The starting design was a 126-residue nanobody (VHH), modelled against the strands and adjoining loops of an avidin family protein from Nitrosomonas.

Target: MSTDFTNWQIFQSNEDVLIIHSTLNGDQLTGTVVTDDEELVGQLNGSVTGTGFGSIADFKIFWDDGSVGSYLGTLDHDIRLVGITFSVDDPVTQETFVSS

Starting design: QVQLVETGGGLVQPGGSLRLSCTASGFTFSDFAMRWVRQAPGKGLEWLSGINPSGEYTTYADSVKGRFTISRDNAKNTLYLQMNSLQPDDTAVYFCAASEPSSPALRRRKPIREYWGQGTQVTVSS

A model of the two together, with the target as the first chain:
Amino acid sequence: MSTDFTNWQIFQSNEDVLIIHSTLNGDQLTGTVVTDDEELVGQLNGSVTGTGFGSIADFKIFWDDGSVGSYLGTLDHDIRLVGITFSVDDPVTQETFVSS
Amino acid sequence: QVQLVETGGGLVQPGGSLRLSCTASGFTFSDFAMRWVRQAPGKGLEWLSGINPSGEYTTYADSVKGRFTISRDNAKNTLYLQMNSLQPDDTAVYFCAASEPSSPALRRRKPIREYWGQGTQVTVSS
Repeated sequence: MSTDFTNWQIFQSNEDVLIIHSTLNGDQLTGTVVTDDEELVGQLNGSVTGTGFGSIADFKIFWDDGSVGSYLGTLDHDIRLVGITFSVDDPVTQETFVSS
Repeated sequence: QVQLVETGGGLVQPGGSLRLSCTASGFTFSDFAMRWVRQAPGKGLEWLSGINPSGEYTTYADSVKGRFTISRDNAKNTLYLQMNSLQPDDTAVYFCAASEPSSPALRRRKPIREYWGQGTQVTVSS
């Protein structure tokens, strides 16, 4: 069940795909992110609280262009992180996401 | 007409400090994310730091973390880079750049406007 959040991807409802290399140390999640087209690089920082189904992930990706995306999700029964994402500078425009 | 004008570069000894400024006109500065990028002689562009429109969030490349500080003053339409503990390999032309805020959630819906300054030379040499 437990996802170690080491090498994983996020698929967003707007068809963006994020490739993530991260470390989960206790609840602290940190890492690097690249879009699948390699046009944007970012730094990931946040938390994953809990273990297994129902764990809560709350993290931000700080993109090299200065923009910041917020991600809030939970681990579902299929051991996938499912949630919403939005720019901190435009929070009313939201997308959904799922991890692989 | 959009302008980004970098100032504050120059010659400095190793271990020294400089503060770069980037003054913006022709667009609503507070709506744009900003970043600093440099180009050393004979090399490609190296991203250094970014800051979101409000200034609440900043990021840094590992090569400058702890030595450089990005900030902005939206009332003055000005972006800053404080550079401390400069070393000879910090020698480069330093550019500021502005982008409409983007995240993957917004990237496919609108064209992203991006503006660049012309750069300011920083030379670290004894």

Every structure here was computed, and each effect on binding reflects a prediction model's assessment of the interface rather than a measurement. Numbering runs sequentially along each chain and follows no antibody scheme.

The binder gathered around the target's D64, D65 and G66, which met framework W47, CDR1 R35 and CDR1 A33, respectively. CDR2 reached the target's D89 and a neighbouring patch around F62. CDR3 spread over a partly acidic surface, where its R107 and R108 formed salt bridges with the target's D16. This design was the first running best.

## Design 1: N52T

With the running best as the baseline, N52T lowered predicted affinity. In CDR2, N52 had hydrogen-bonded to the target's D89 and, backbone to backbone, to G66. The variant could not be placed reliably. Threonine is shorter and branches close to the backbone, so it may have suited neither interaction.

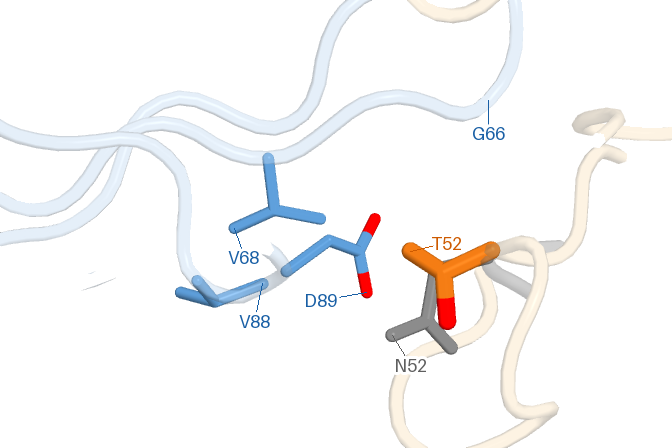
N52T near target G66, V68, V88 and D89, with the old side chain gray, the new one orange and target residues blue. The close-ups each come from a single predicted structure, whose polar contacts are dashed; only those that persist from model to model count as bonds in the text.

## Design 2: G50F

Relative to the running best, G50F seemed to disfavor complex formation in the model. G50 of CDR2 had only grazed the target's G66, and no dependable pose emerged with phenylalanine. Glycine has no side chain, and its role may have been to leave room for the target.

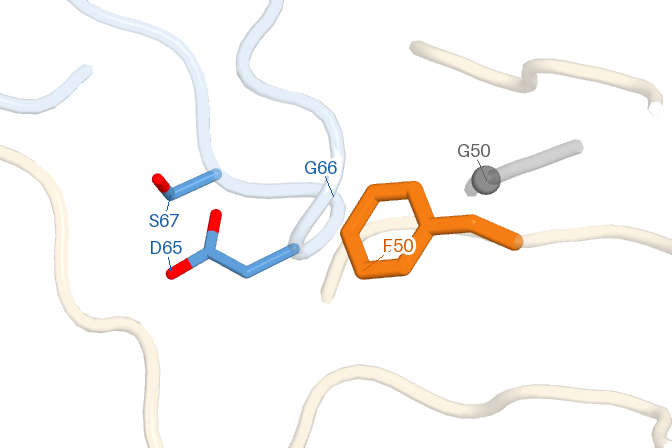
G50F beside target D65, G66 and S67.

## Design 3: Y57L

The Y57L variant was predicted to bind far more weakly than the running best. In CDR2, Y57 had rested against the target's K60, F62, V68 and V88, a largely nonpolar patch suited to a broad ring. Leucine left the pose uncertain, suggesting that hydrophobicity without tyrosine's reach and flat face was insufficient.

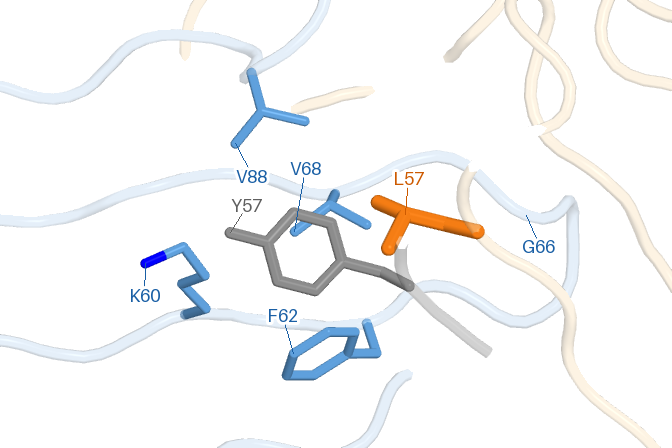
Y57L among target K60, F62, V68 and V88.

## Design 4: R108H

Adding R108H was expected to leave binding about the same. In CDR3, R108 had leaned on the target's E15 and formed a salt bridge with D16, whereas histidine merely brushed N14 and D16. That bridge apparently contributed little, as is common for charge pairs exposed to water. The substitution was not kept.

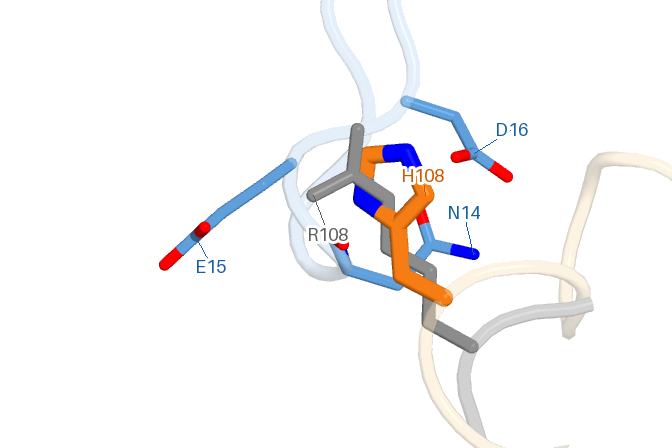
R108H near target N14, E15 and D16.

## Design 5: G50Y

Carrying G50Y, the modelled complex appeared less stable than the running best. Tyrosine at this CDR2 position, beside the target's G66, gave no trustworthy placement. It fared like phenylalanine despite its hydroxyl, pointing to bulk as the likely problem.

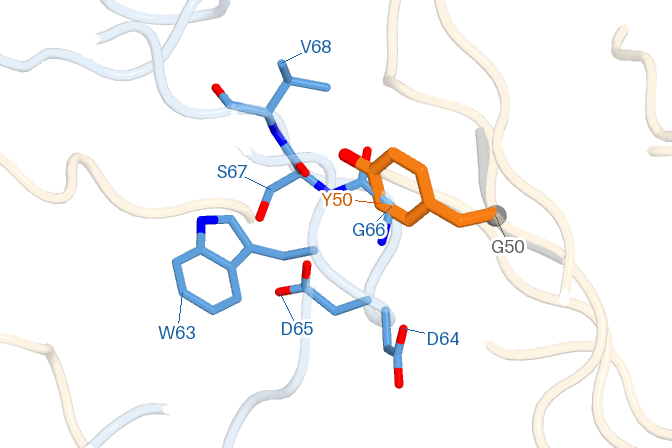
G50Y laid onto the earlier pose, with target W63 through V68.

## Design 6: R35Y

For a binder taking on R35Y, the predicted result was a loss of binding. R35 of CDR1 had lain against the target's D65, and the variant had no clear pose. Although arginine showed no salt bridge there, its flexible, positive side chain plausibly suited the acidic loop better than a neutral ring.

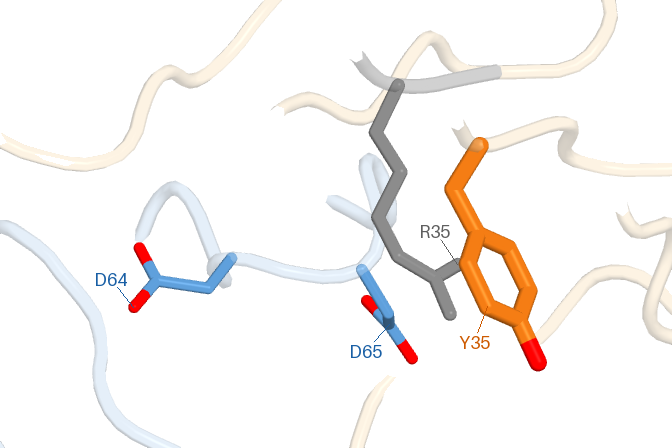
R35Y beside target D64 and D65.

## Design 7: R35S

Against the running best, R35S reduced computed affinity. The binder's placement was again unresolved, and serine was probably too short to reach the target's D65. With both large and small neutral replacements faring worse, crowding alone was an unlikely explanation at position 35.

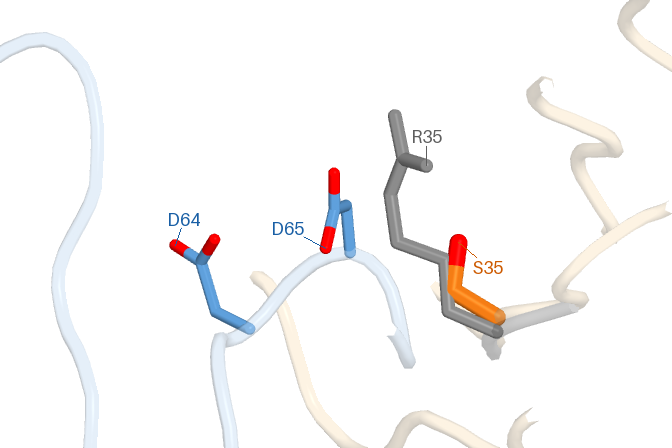
R35S beside target D64 and D65.

## Design 8: P101A

Compared with the running best, P101A was predicted to favor complex formation. P101 of CDR3 had only skimmed the target's S67 and D89, and alanine made no consistent contact, so the contacts did not explain the gain. Removing proline's backbone constraint may have let the loop settle. P101A was carried forward.

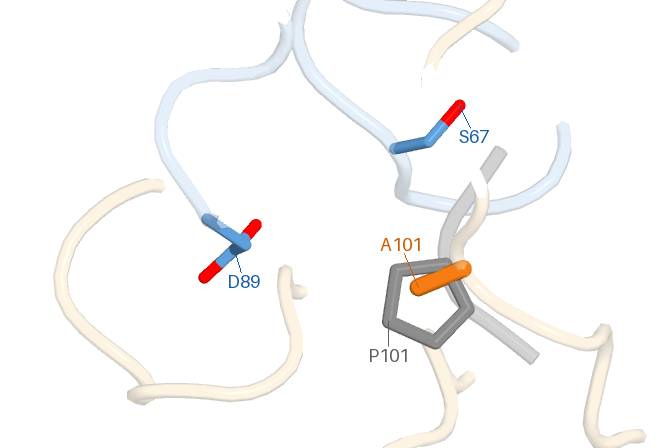
P101A near target S67 and D89.

## Design 9: A101Y + S102D

The A101Y + S102D variant was predicted to bind tighter than the running best. Where alanine had lacked a partner, Y101 lay against the target's D65 and hydrogen-bonded to it. Its CDR3 neighbour S102 had by now only grazed the target's S67, and D102 made no lasting contact.

The pose shifted as well. The binder's R109 took over from R108 in a salt bridge with the target's D36 and also leaned on D37. Tyrosine is a good hydrogen-bond donor for a carboxylate, but this comparison could not divide the credit. Both substitutions were carried forward.

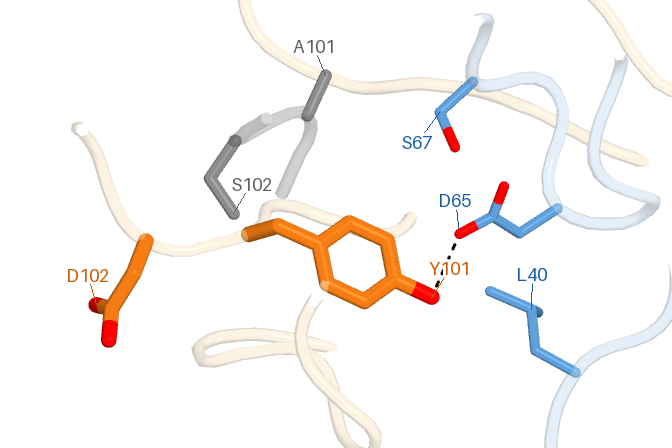
A101Y + S102D with target L40, D65 and S67, the old binder laid onto the new pose.

## Design 10: S54D + Y101V

Adding S54D + Y101V was expected to weaken binding. In CDR2, the backbone of S54 had hydrogen-bonded to the target's D89, and aspartate put a like charge close to that acid. In CDR3, valine lost tyrosine's hold on the target's D65 and only brushed S67, S87 and D89. Repulsion, lost contacts or both could have been responsible.

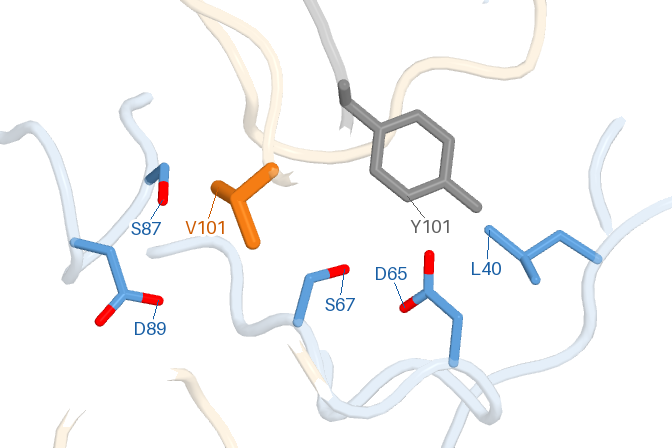
Y101V with target L40, D65, S67, S87 and D89.

## Design 11: S99T + Y101A

With S99T + Y101A, the computed complex appeared less stable than the running best. In CDR3, T99 met the target's D65 more fully than serine had, but A101 gave up the hydrogen bond to it and scarcely reached S87. As the pose moved, the binder's P104 gained contact with target W63 and its A105 backbone bonded to target N14, while its R109 left target D36 and D37. The gains apparently fell short of the losses, though neither substitution could be blamed alone.

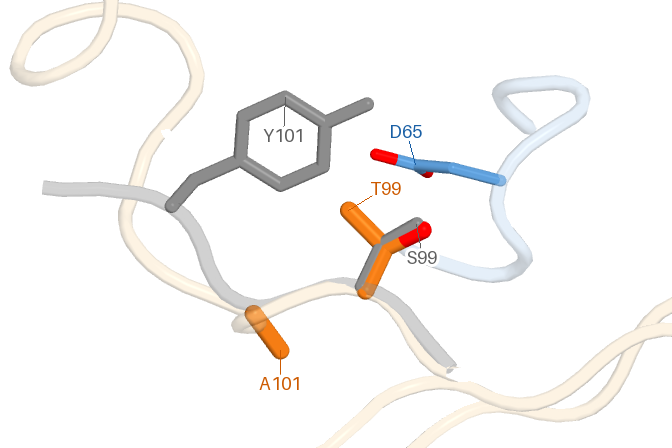
S99T + Y101A near target D65, the old binder laid onto the new pose.

## Design 12: D102S

On taking up D102S, the binder showed a predicted loss of binding. Neither residue at this CDR3 position touched the target consistently, yet the pose shifted and the binder's R109 lost its contacts with the target's D36 and D37. This reversal isolated a contribution from D102 with Y101 present. Aspartate may have acted indirectly, by organizing the arginine-rich loop.

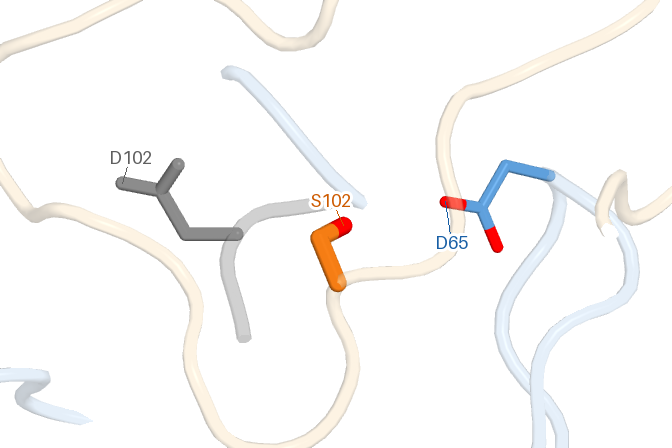
D102S with target D65, the old binder laid onto the new pose.

## Design 13: N52S + Y101P

Taking the running best as the baseline, N52S + Y101P sharply lowered predicted affinity. N52 had tied CDR2 to the target's G66 and D89, and Y101 had tied CDR3 to D65. No reliable pose remained. Serine has less reach than asparagine, and proline restricts the backbone and donates no hydrogen bond, so either could have contributed.

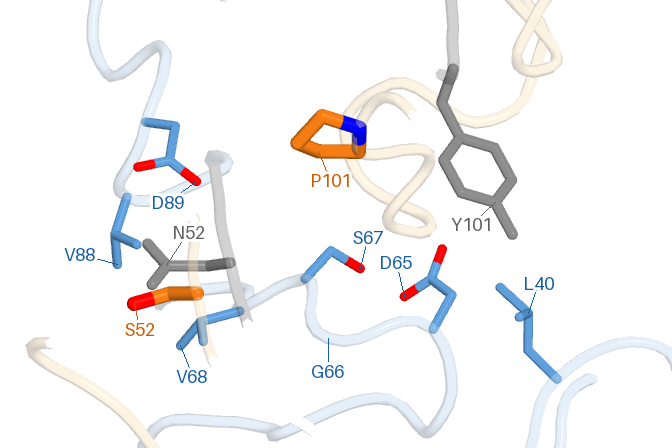
N52S + Y101P with target D65, G66, S67 and D89.

## Design 14: G50R

Relative to the running best, G50R seemed to strongly disfavor the modelled complex. Glycine had sat lightly against the target's D64 and G66, and the arginine variant could not be positioned with confidence. A positive charge might suit this acidic loop, but, like the aromatic rings, arginine probably lacked room.

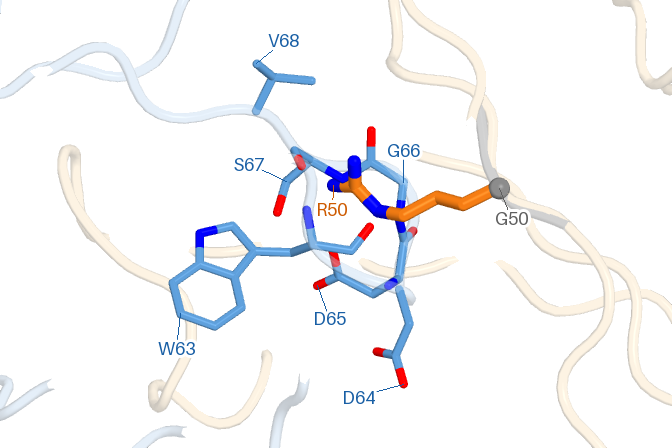
G50R laid onto the earlier pose, with target W63 through V68.

## Design 15: A33Y

The A33Y variant was computed to bind more weakly than the running best. In CDR1, tyrosine kept alanine's packing against the target's G66 and S67 and added packing and a hydrogen bond at D89. The binder's Y60 and P104 also gained contacts with target Q43 and D90, respectively. However, its R35 came off target D65, and its P53 off target D89. The ring may have displaced interactions worth more than those it added.

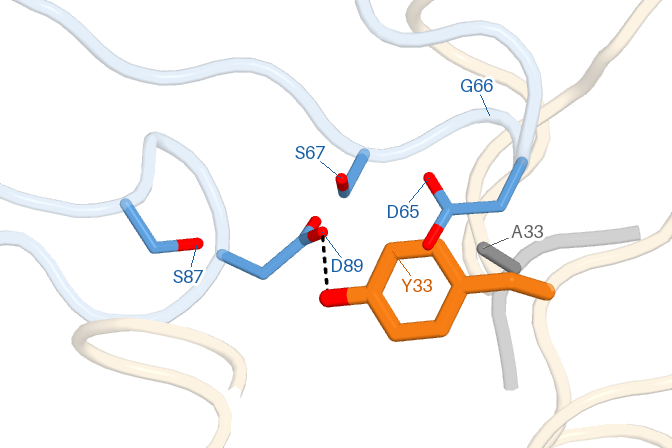
A33Y with target D65, G66, S67 and D89.

## Design 16: R35H + R107F

Adding R35H + R107F was expected to make binding much weaker. R35 of CDR1 had rested on the target's D65. In the running best, R107 of CDR3 formed a salt bridge with that same acid and a backbone hydrogen bond to the target's N14. The variant's pose was unresolved. Removing positive charge around D65 was a plausible cause, though each substitution's share was unknown.

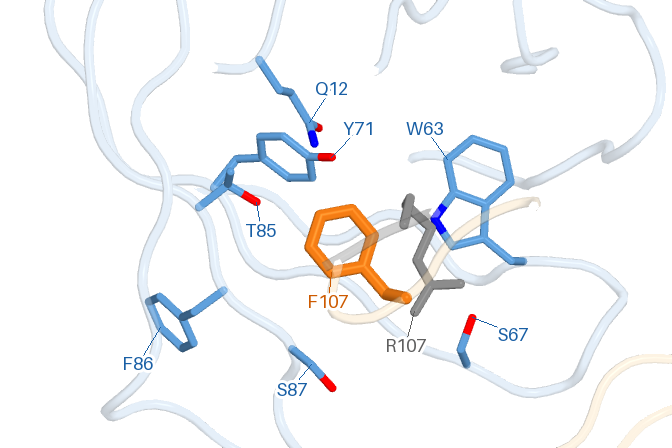
R107F with target Q12, W63, Y71 and T85.

## Design 17: N52K

Carrying N52K, the predicted complex appeared far less stable than the running best. Lysine could in principle pair with the target's D89, but no convincing pose emerged. Together with N52T, this suggested that CDR2's fit against the target's G66 and D89 depended on asparagine's compact amide.

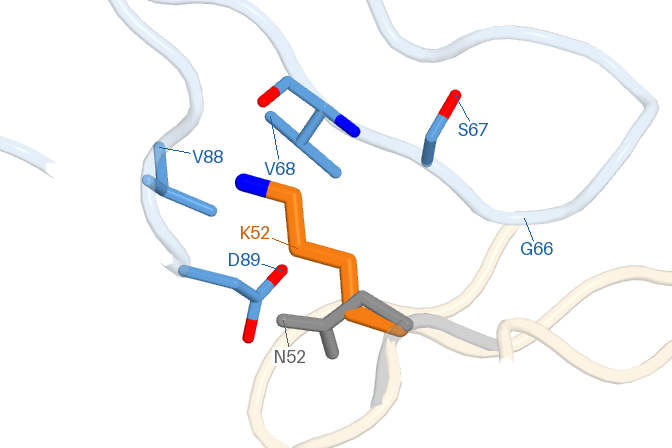
N52K laid onto the earlier pose, with target G66, V68, V88 and D89.

## Design 18: P53A

For a binder taking on P53A, the predicted result was an improvement in binding. Proline in CDR2 had rested against the target's D89, and alanine kept that contact while adding a backbone hydrogen bond. Unlike proline, alanine has a backbone NH to offer a carboxylate, which probably explained the gain. P53A was carried forward.

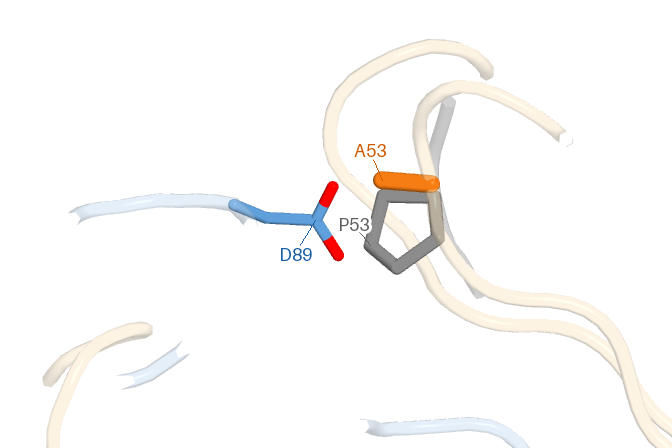
P53A beside target D89.

## Design 19: Y57D

Against the running best, Y57D greatly lowered computed affinity. The CDR2 tyrosine had covered the target's K60, F62, V68 and V88, and without it the pose was uncertain. Despite the nearby lysine, a short, charged side chain probably matched this nonpolar surface poorly. As with leucine, the missing ring seemed decisive.

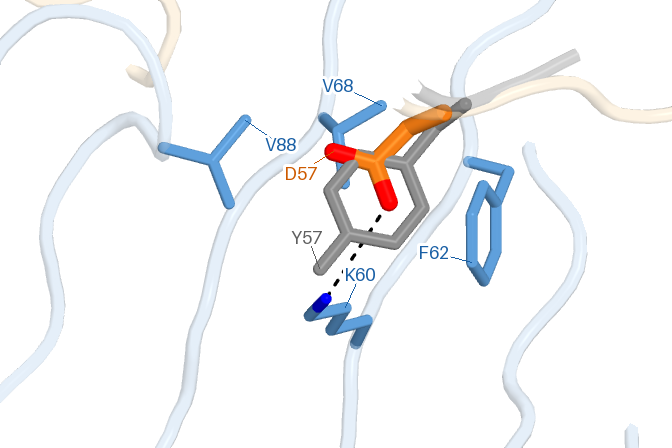
Y57D among target K60, F62, V68 and V88.

## The interface as a whole

The overall best was design 18, which differed from the start by P53A + P101Y + S102D. Its predicted binding was far better than the starting design's, and its interface was modelled with moderate confidence.

Final design: QVQLVETGGGLVQPGGSLRLSCTASGFTFSDFAMRWVRQAPGKGLEWLSGINASGEYTTYADSVKGRFTISRDNAKNTLYLQMNSLQPDDTAVYFCAASEYDSPALRRRKPIREYWGQGTQVTVSS

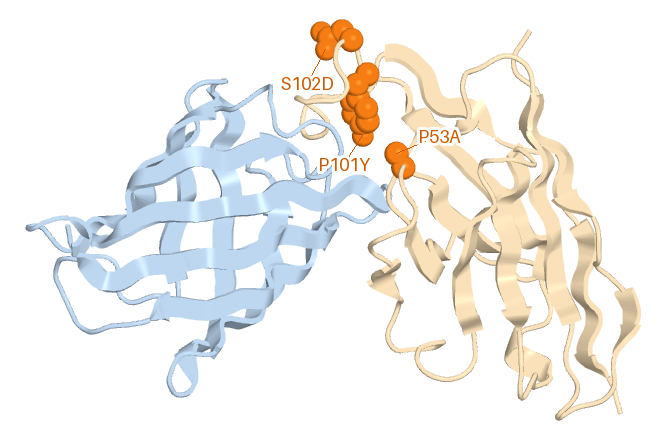
The final complex, with the target pale blue, the binder pale orange and side chains that differ from the start as orange spheres.

The predictions favored a binder anchored through CDR2. They preferred an aromatic ring at 57 over the target's F62 patch, asparagine at 52 against the target's G66 and D89, and backbone hydrogen bonds from 53 and 54 to that same D89. Near the target's G66, the binder did best with the small G50 and A33.

At the target's D65, the predictions favored the long, positive R35 and probably the hydrogen-bonding Y101, although that tyrosine was never changed alone. D102 helped without a steady contact. The CDR3 arginines were less settled: R108 ended up against the target's W63 and Y71, and neither R107 nor R109 was among the final design's main contacts.

The predictions argued against bulk at binder positions 33 and 50, proline at 53 or 101, and replacement of R35, N52 or Y57. More tentatively, they disfavored an acidic side chain at 54, beside the target's D89.